# Reshaping a minibinder against archaeal transcription factor E

The starting design is a helical minibinder of 72 residues, and its target is transcription factor E from Archaea.

Target sequence: MVDLNDPVIKGYFINLVGEEGFKVVEKMPEGEVTDEKIAEVTGVLLNIVRRTLFILYENRLAVYRRVRDTDSGWLTYLWRLDLGNL

Starting binder: SRRRRRKRVLRAFARELKEFAARGLTEVAVDYAFIQYADELEPEDYRRINKQVAKSDEPEAAIRLIERLLAQ

Predicted starting complex, target first:
Amino acid sequence: MVDLNDPVIKGYFINLVGEEGFKVVEKMPEGEVTDEKIAEVTGVLLNIVRRTLFILYENRLAVYRRVRDTDSGWLTYLWRLDLGNL
Amino acid sequence: SRRRRRKRVLRAFARELKEFAARGLTEVAVDYAFIQYADELEPEDYRRINKQVAKSDEPEAAIRLIERLLAQ
């Protein structure tokens, strides 16, 4: 279990994604969620959420999957943290 | 104008694709661009790009389509 209150881990995340990005890591809902829902729940601006998620993805700390709406064809991206790689 | 706004969005989309592909993020470059710009794309442009991506994940194919759309 990753402890986000550990100063070493917190320092790692703040260096990686910034203080606002760390709020995303701290407050991200459980399960698979959209970036818009993450912004809503965390209070972090959507552009910062999106940048944070892809930095985390590049470091194997988050994953996403595509869900295509069968009626409209529009793509939804569902995100979750994957902190087991720390 | 709406036409100028459309072209600005398409240029931004293509630029993101090129930047991520150049950074070696080819597998996710298209997803990066869609996440950043899907809500700002005209629905017809979104459908055409989405159809191209469904045929090929290569960012170069999507970039060529977008450049063709910009030439229209």
């Amino acid at each position: 279990m990753v402890d986000l209150n550990d100063p070493v881990i917190k320092g790692y995340f703040i260096n990686l994604v910034g203080e606002e990005g760390f709020k995303v890591v701290e407050k991200m809902p459980e399960g698979e969620v959209t970036d818009e829902k993450i912004a809503e729940v965390t209070g972090v601006l959507l552009n910062i959420v999106r940048r944070t998620l892809f930095i985390l993805y590049e470091n194997r700390l988050a994953v996403y999957r595509r869900v295509r709406d069968t009626d409209s064809g529009w793509l939804t991206y569902l995100w979750r943290l994957d902190l087991g790689n720390l | 104008s709406r036409r100028r706004r459309r072209k600005r969005v398409l240029r931004a989309f293509a630029r993101e694709l090129k930047e991520f592909a150049a950074r070696g993020l080819t597998e996710v470059a298209v997803d990066y661009a869609f996440i950043q710009y899907a809500d700002e794309l005209e629905p017809e442009d979104y459908r055409r790009i989405n159809k191209q991506v469904a045929k090929s994940d290569e960012p170069e194919a999507a970039i060529r389509l977008i450049e063709r759309l910009l030439a229209q």

The binder's second helix lies across an aromatic patch on the target, with Tyr32, Phe34 and Ile35 packing against target Phe54 and Tyr77. Its third helix reaches target Arg68, Trp74 and Leu75, while its first offers a salt bridge to target Glu58.

Every structure and outcome here is a computed prediction, untested by experiment. Each mutant is built on the best design so far, the incumbent, and compared with it.

## 1. D31S/Y46F/A54G

Q: Is predicted binding tighter or looser after D31S/Y46F/A54G?

A: Much looser, with no reliable pose. Binder Asp31 starts with a salt bridge to target Arg66 and hydrogen bonds to target Tyr64 and Tyr77, and serine lacks its charge and reach. In the binder's third helix, Tyr46 loses the hydroxyl that can bond to target Leu75's backbone, and Ala54, which grazes target Arg68, loses its methyl. No single replacement can be blamed.

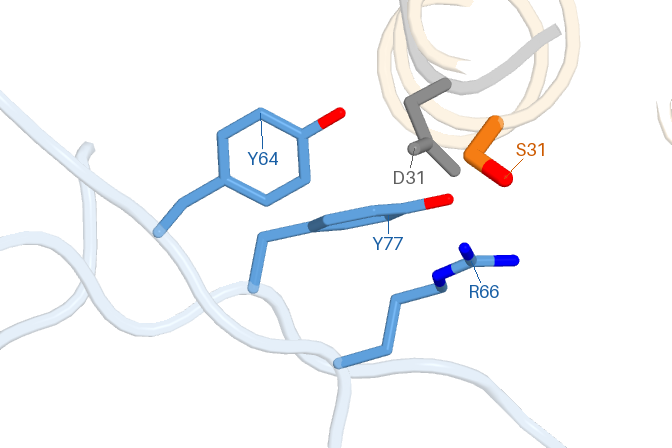
D31S overlaid on the earlier pose near target Tyr64, Arg66 and Tyr77, with the old side chain gray, the new one orange and the target blue. Throughout, dashed lines are the polar contacts of just the one model drawn; a bond that most other predictions lack is treated as absent in the text.

## 2. D31N/F34Y/N50M

Q: Is D31N/F34Y/N50M predicted to be a stronger binder, a weaker one, or no different?

A: Far weaker, and its placement is uncertain. On the binder, Asp31 loses the charge that pairs with target Arg66, Phe34 gains a hydroxyl where it packs against target Tyr77, and methionine cannot reproduce Asn50's hydrogen bond to target Arg68. Any of these could contribute.

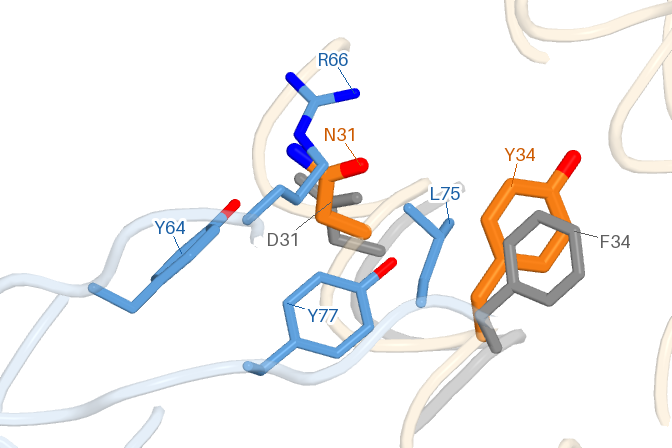
D31N/F34Y overlaid on the earlier pose beside target Tyr64, Arg66 and Tyr77.

## 3. D39N/N50D

Q: Does D39N/N50D help or harm predicted binding?

A: It harms it badly, leaving no trustworthy pose. Neutralizing binder Asp39 should ease repulsion from target Glu36, and aspartate at binder position 50 might be expected to suit target Arg68. The starting contacts don't explain the loss.

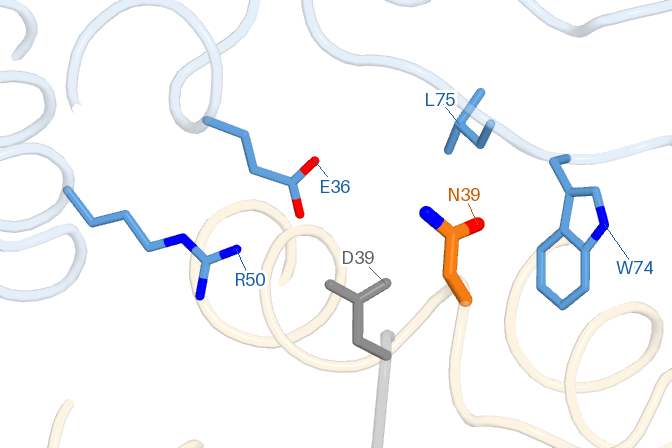
D39N with target Glu36, Arg50 and Trp74.

## 4. R23Q/N50M

Q: Should we expect a tighter or looser complex from R23Q/N50M?

A: A far looser one, with no dependable placement. Glutamine removes the salt bridge from binder Arg23, in the first helix, to target Glu58. Methionine again replaces binder Asn50's amide, which bonds to target Arg68. Their separate costs are unknown.

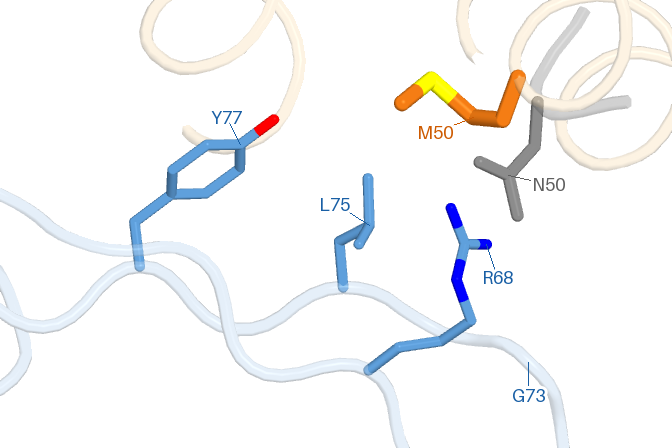
N50M overlaid on the earlier pose near target Arg68, Leu75 and Tyr77.

## 5. R23H/Y46W/N50D

Q: Where does the prediction put R23H/Y46W/N50D: stronger, weaker or unchanged?

A: Much weaker, without a convincing pose. Mostly neutral histidine is a poor substitute for binder Arg23 opposite target Glu58, and tryptophan enlarges binder Tyr46's ring against target Trp74. Every mutant so far that replaces binder Asn50 has lost, which hints that its amide matters, though it never changes alone.

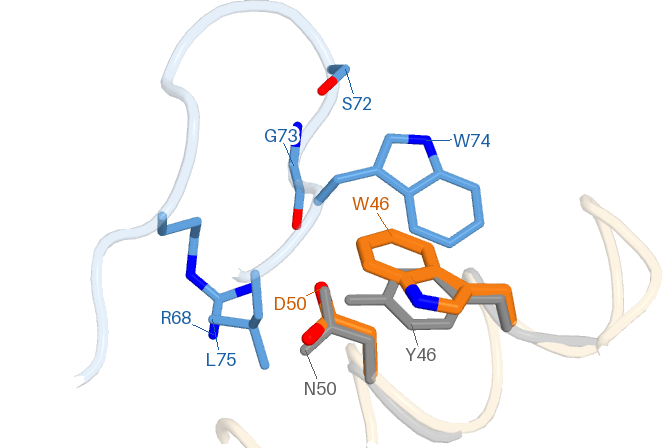
Y46W/N50D overlaid on the earlier pose beside target Arg68, Trp74 and Leu75.

## 6. D31A/F34Y

Q: Is D31A/F34Y modelled as a help or a hindrance to binding?

A: A major hindrance, and the binder finds no clear position. Alanine strips binder Asp31 of its polar links to target Tyr64, Arg66 and Tyr77, leaving little to pack with. Binder Phe34 also becomes more polar beside target Tyr77, so the causes stay entangled.

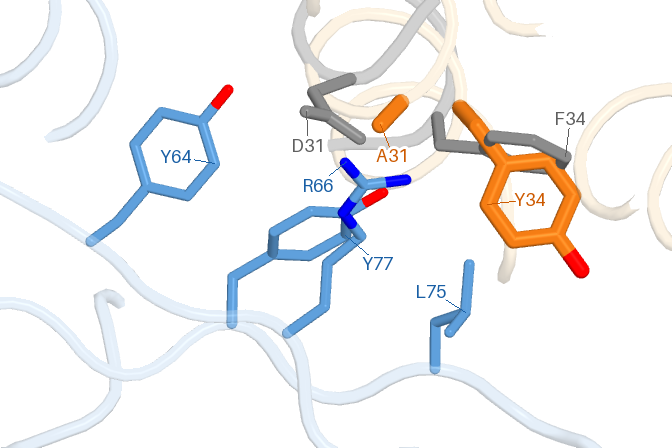
D31A/F34Y overlaid on the earlier pose with target Tyr64, Arg66 and Tyr77.

## 7. I35E

Q: Does I35E tighten or loosen the predicted binding?

A: It loosens it sharply, and no credible pose remains. Binder Ile35, in the second helix, packs against target Arg50, Phe54 and Tyr77. Glutamate probably pays heavily for burying a charge in this largely aromatic pocket.

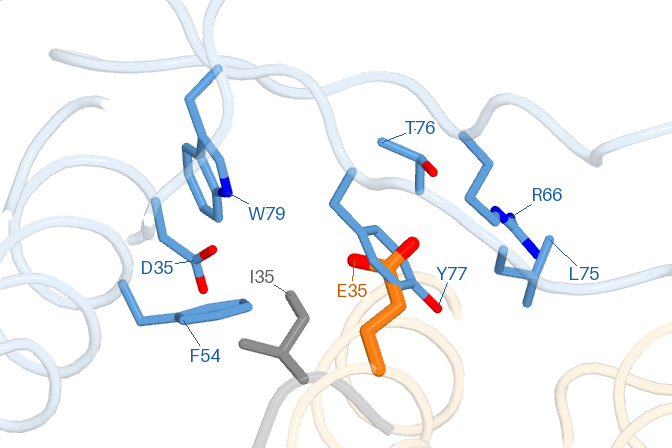
I35E overlaid on the earlier pose among target Phe54, Tyr77 and Trp79.

## 8. I35W/A38I

Q: Stronger, weaker or the same: what is predicted for I35W/A38I?

A: Far weaker, with the docking unresolved. Tryptophan keeps binder position 35 hydrophobic but may be too bulky beside target Phe54 and Tyr77. Isoleucine adds more bulk a turn away at binder Ala38, which has no stable target contact, and may share the blame.

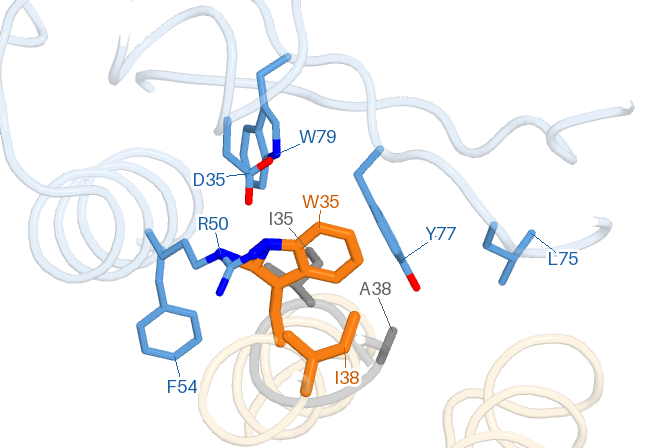
I35W/A38I near target Arg50, Phe54, Tyr77 and Trp79.

## 9. A54G

Q: Does A54G alone help or harm binding in the prediction?

A: It helps greatly, and this mutant becomes the incumbent. Binder Ala54 only brushes target Arg68, whereas glycine bonds to it through the backbone, probably because losing the methyl allows a closer approach.

The pose shifts too. Binder Ile35 leaves target Arg50 and gains target Tyr64 and Trp79. Binder Gln36 meets target Phe54, while binder Val28 leaves target Tyr57. This replacement was also in the first mutant, where its companions evidently outweighed it.

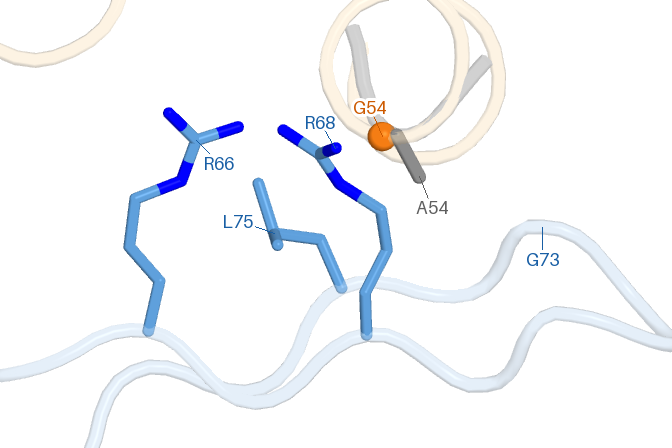
A54G near target Arg66, Arg68 and Leu75, with the old binder overlaid on the new pose.

## 10. I35F

Q: Is the modelled grip tighter or looser with I35F?

A: Much looser, with no reliable pose. Binder Ile35 now nestles among target Phe54, Tyr64, Tyr77 and Trp79. Another ring might seem a natural partner, but rigid phenylalanine probably fits this space less well than a compact aliphatic chain.

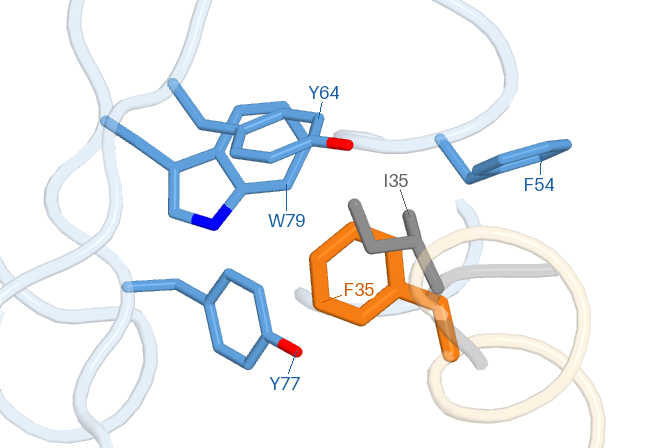
I35F among target Phe54, Tyr64, Tyr77 and Trp79.

## 11. Y46H

Q: Does Y46H come out stronger, weaker or level in predicted binding?

A: Far weaker. In the incumbent, binder Tyr46 packs against target Arg50, but the smaller histidine rests on target Trp74. Binder Ile35 picks up target Arg50, yet binder Tyr32 loses target Tyr57 and Glu58, and binder Asp31 stops packing on target Arg66. Tyrosine's reach may help keep the neighboring helix seated.

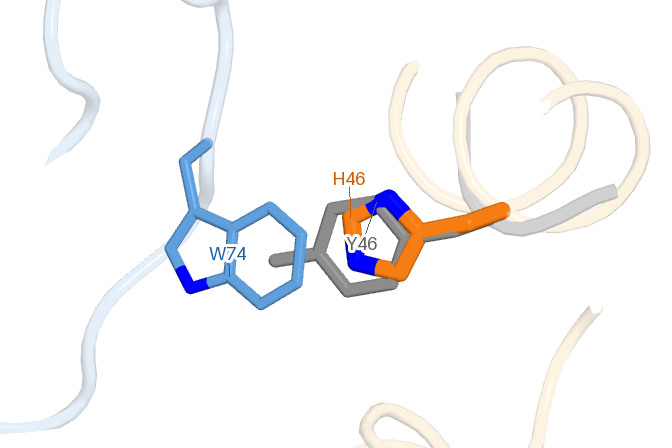
Y46H beside target Trp74, with the old binder overlaid on the new pose.

## 12. D31T

Q: Should D31T be expected to help or harm binding?

A: It harms it severely, and the placement becomes uncertain. Binder Asp31 packs against target Arg66 and Tyr77, forming a salt bridge with the first and a hydrogen bond with the second. Threonine gives up that charge pairing, apparently without enough compensation in this setting.

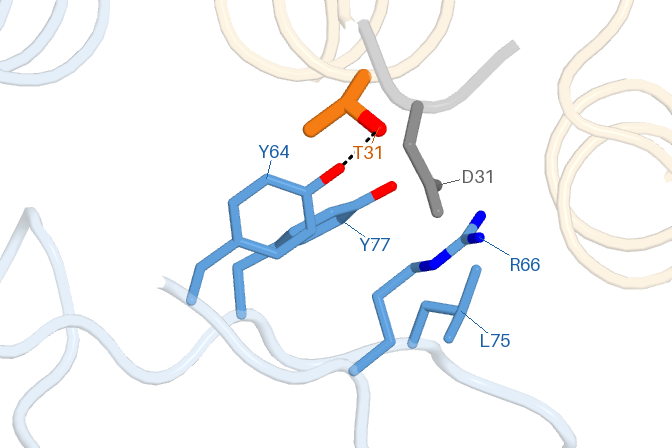
D31T with target Tyr64, Arg66 and Tyr77.

## 13. Y46L

Q: Tighter or looser: how does Y46L change predicted binding?

A: Far looser. Like histidine, leucine trades target Arg50 for Trp74, and binder Tyr32 again loses target Tyr57 and Glu58. The pose shifts, pulling binder Ile35 off target Tyr64. New contacts, including a salt bridge from binder Asp39 to target Arg50, don't make up for it. Hydrophobicity alone seems insufficient at position 46.

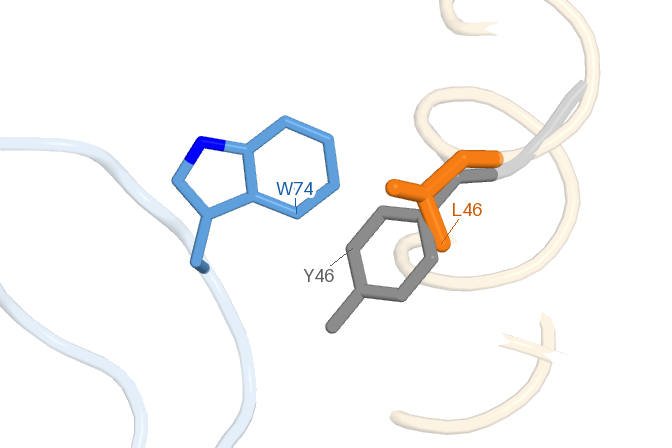
Y46L beside target Trp74, with the old binder overlaid on the new pose.

## 14. V28E/D39G

Q: Is V28E/D39G a stronger, weaker or equal binder by prediction?

A: Stronger, and it takes over as the incumbent. Binder position 28 has no lasting target contact before or after. Binder Asp39 packs against target Asn47, Arg50 and Arg51, with a backbone hydrogen bond to Asn47, while glycine only skims them.

The gains appear nearby: binder Glu27 forms a salt bridge with target Arg66, and binder Glu40 packs against target Arg51. The second helix may settle better, but neither replacement can claim the credit alone.

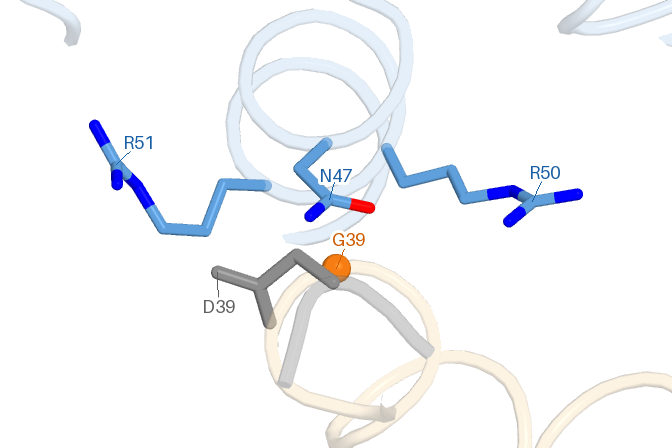
D39G facing target Asn47, Arg50 and Arg51.

## 15. I35F/Y46H

Q: On this incumbent, does I35F/Y46H help or harm predicted binding?

A: It harms it. Phenylalanine at binder position 35 keeps most of the aromatic pocket but loses target Tyr57. Histidine at 46 keeps target Arg50 but loses Trp74. Binder Asp31 gains a hydrogen bond to target Tyr64, while binder Asn50 and Val53 stop packing on target Leu75. Both replacements also lost individually on the previous incumbent.

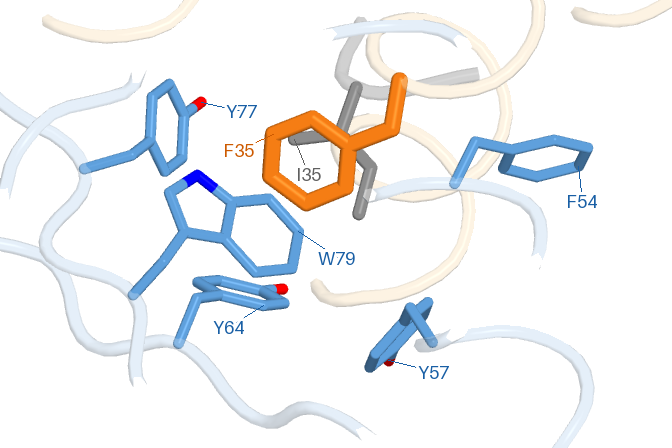
I35F among target Phe54, Tyr57, Tyr64, Tyr77 and Trp79.

## 16. E27G/D31V/I35L

Q: Is the computed binding tighter or looser after E27G/D31V/I35L?

A: Tighter, making this the new incumbent. Binder Glu27 and Asp31 both surrender salt bridges to target Arg66, but binder Glu28 steps in, and Val31 packs against target Tyr64 and Arg66. Binder Leu35 holds target Tyr64, Tyr77 and Trp79 while releasing Phe54 and Tyr57. Binder Asn50 gains a hydrogen bond to target Tyr77.

Glu28 was absent from the earlier mutants that replaced Asp31, so it may be what makes that charge dispensable. The three replacements' individual shares remain unknown.

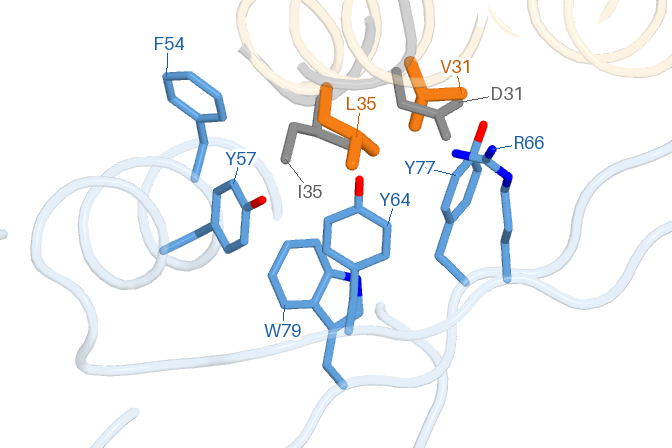
D31V/I35L with target Tyr64, Arg66, Tyr77 and Trp79.

## 17. L35V/K55E

Q: Which predicted bin fits L35V/K55E: stronger, weaker or no change?

A: Essentially no change, so the incumbent stays. Valine at binder position 35 touches target Tyr64, Tyr77 and Trp79 just as leucine does. Binder position 55 only grazes target Arg68, Ser72 and Gly73 with either charge. Binder Gly39 and Glu40 gain contacts with target Arg51, perhaps offset by binder Arg5 bringing a like charge near it.

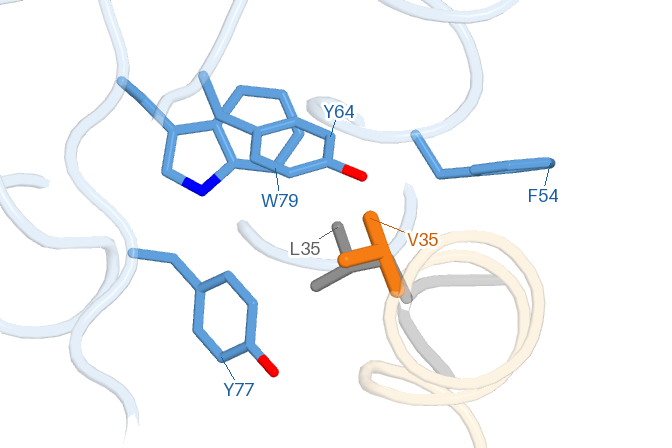
L35V among target Phe54, Tyr64, Tyr77 and Trp79.

## 18. F34Q/G54S/K55H

Q: Is F34Q/G54S/K55H predicted to aid or damage binding?

A: It does heavy damage, leaving no dependable pose. Glutamine removes binder Phe34's ring from target Tyr77. Serine restores a side chain where binder Gly54's backbone bonds to target Arg68. Both look likelier culprits than the change at the lightly engaged binder Lys55, though this mutant cannot separate them.

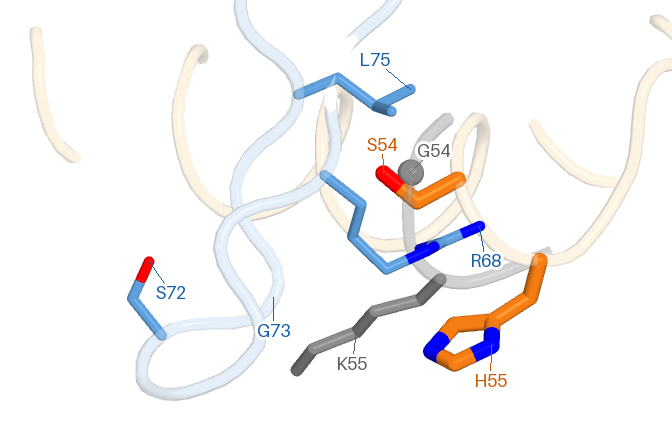
G54S/K55H near target Arg68, Ser72 and Gly73.

## 19. Y32N/V53R

Q: Do we expect tighter or looser binding from Y32N/V53R?

A: Much looser. Binder Tyr32 packs against target Phe54 and Tyr57 and hydrogen-bonds to Glu58. Asparagine bonds to target Tyr57 and Tyr64 but loses Phe54 and Glu58. Replacing binder Val53, which packs on target Leu75, puts a positive arginine near target Arg66, and binder Glu28's salt bridge there disappears. Lost packing and repulsion may both contribute.

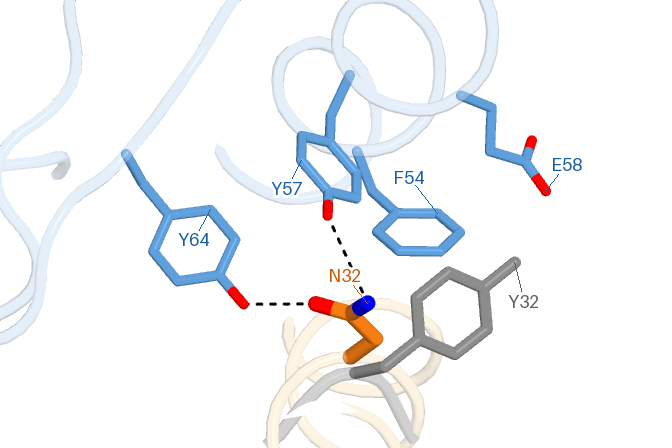
Y32N beside target Phe54, Tyr57, Glu58 and Tyr64.

## What this target wants

The best design is mutant 16, which carries E27G/V28E/D31V/I35L/D39G/A54G. It has a confidently modelled interface and is predicted to bind far better than the start.

Final binder: SRRRRRKRVLRAFARELKEFAARGLTGEAVVYAFLQYAGELEPEDYRRINKQVGKSDEPEAAIRLIERLLAQ

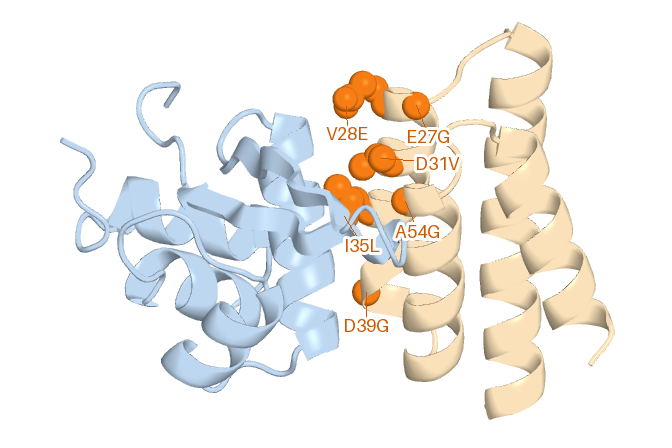
The final complex, with the target pale blue, the binder pale orange and the side chains changed from the start as orange spheres.

On the binder's second helix, the predictions favor a compact aliphatic residue at position 35, against target Tyr64, Tyr77 and Trp79. Isoleucine, leucine and valine all appear in well-ranked designs, while mutants with a charge or a ring there lose. Aromatic Tyr32 and Phe34 look worth keeping, to cover target Phe54, Tyr57 and Tyr77, although neither was replaced alone. Target Arg66 seems to want an acidic partner, either binder Asp31 or Glu28 with Val31 packing alongside.

On the third helix, the predictions favor glycine at binder position 54, whose backbone can reach target Arg68, and tyrosine at 46, against target Arg50. With less direct evidence, they favor binder Asn50 for its hydrogen bonds to target Leu75 and Tyr77, and Val53 for packing on target Leu75. They argue against shortening binder Tyr46, restoring a side chain at 54, or confronting target Arg66 with a positive charge.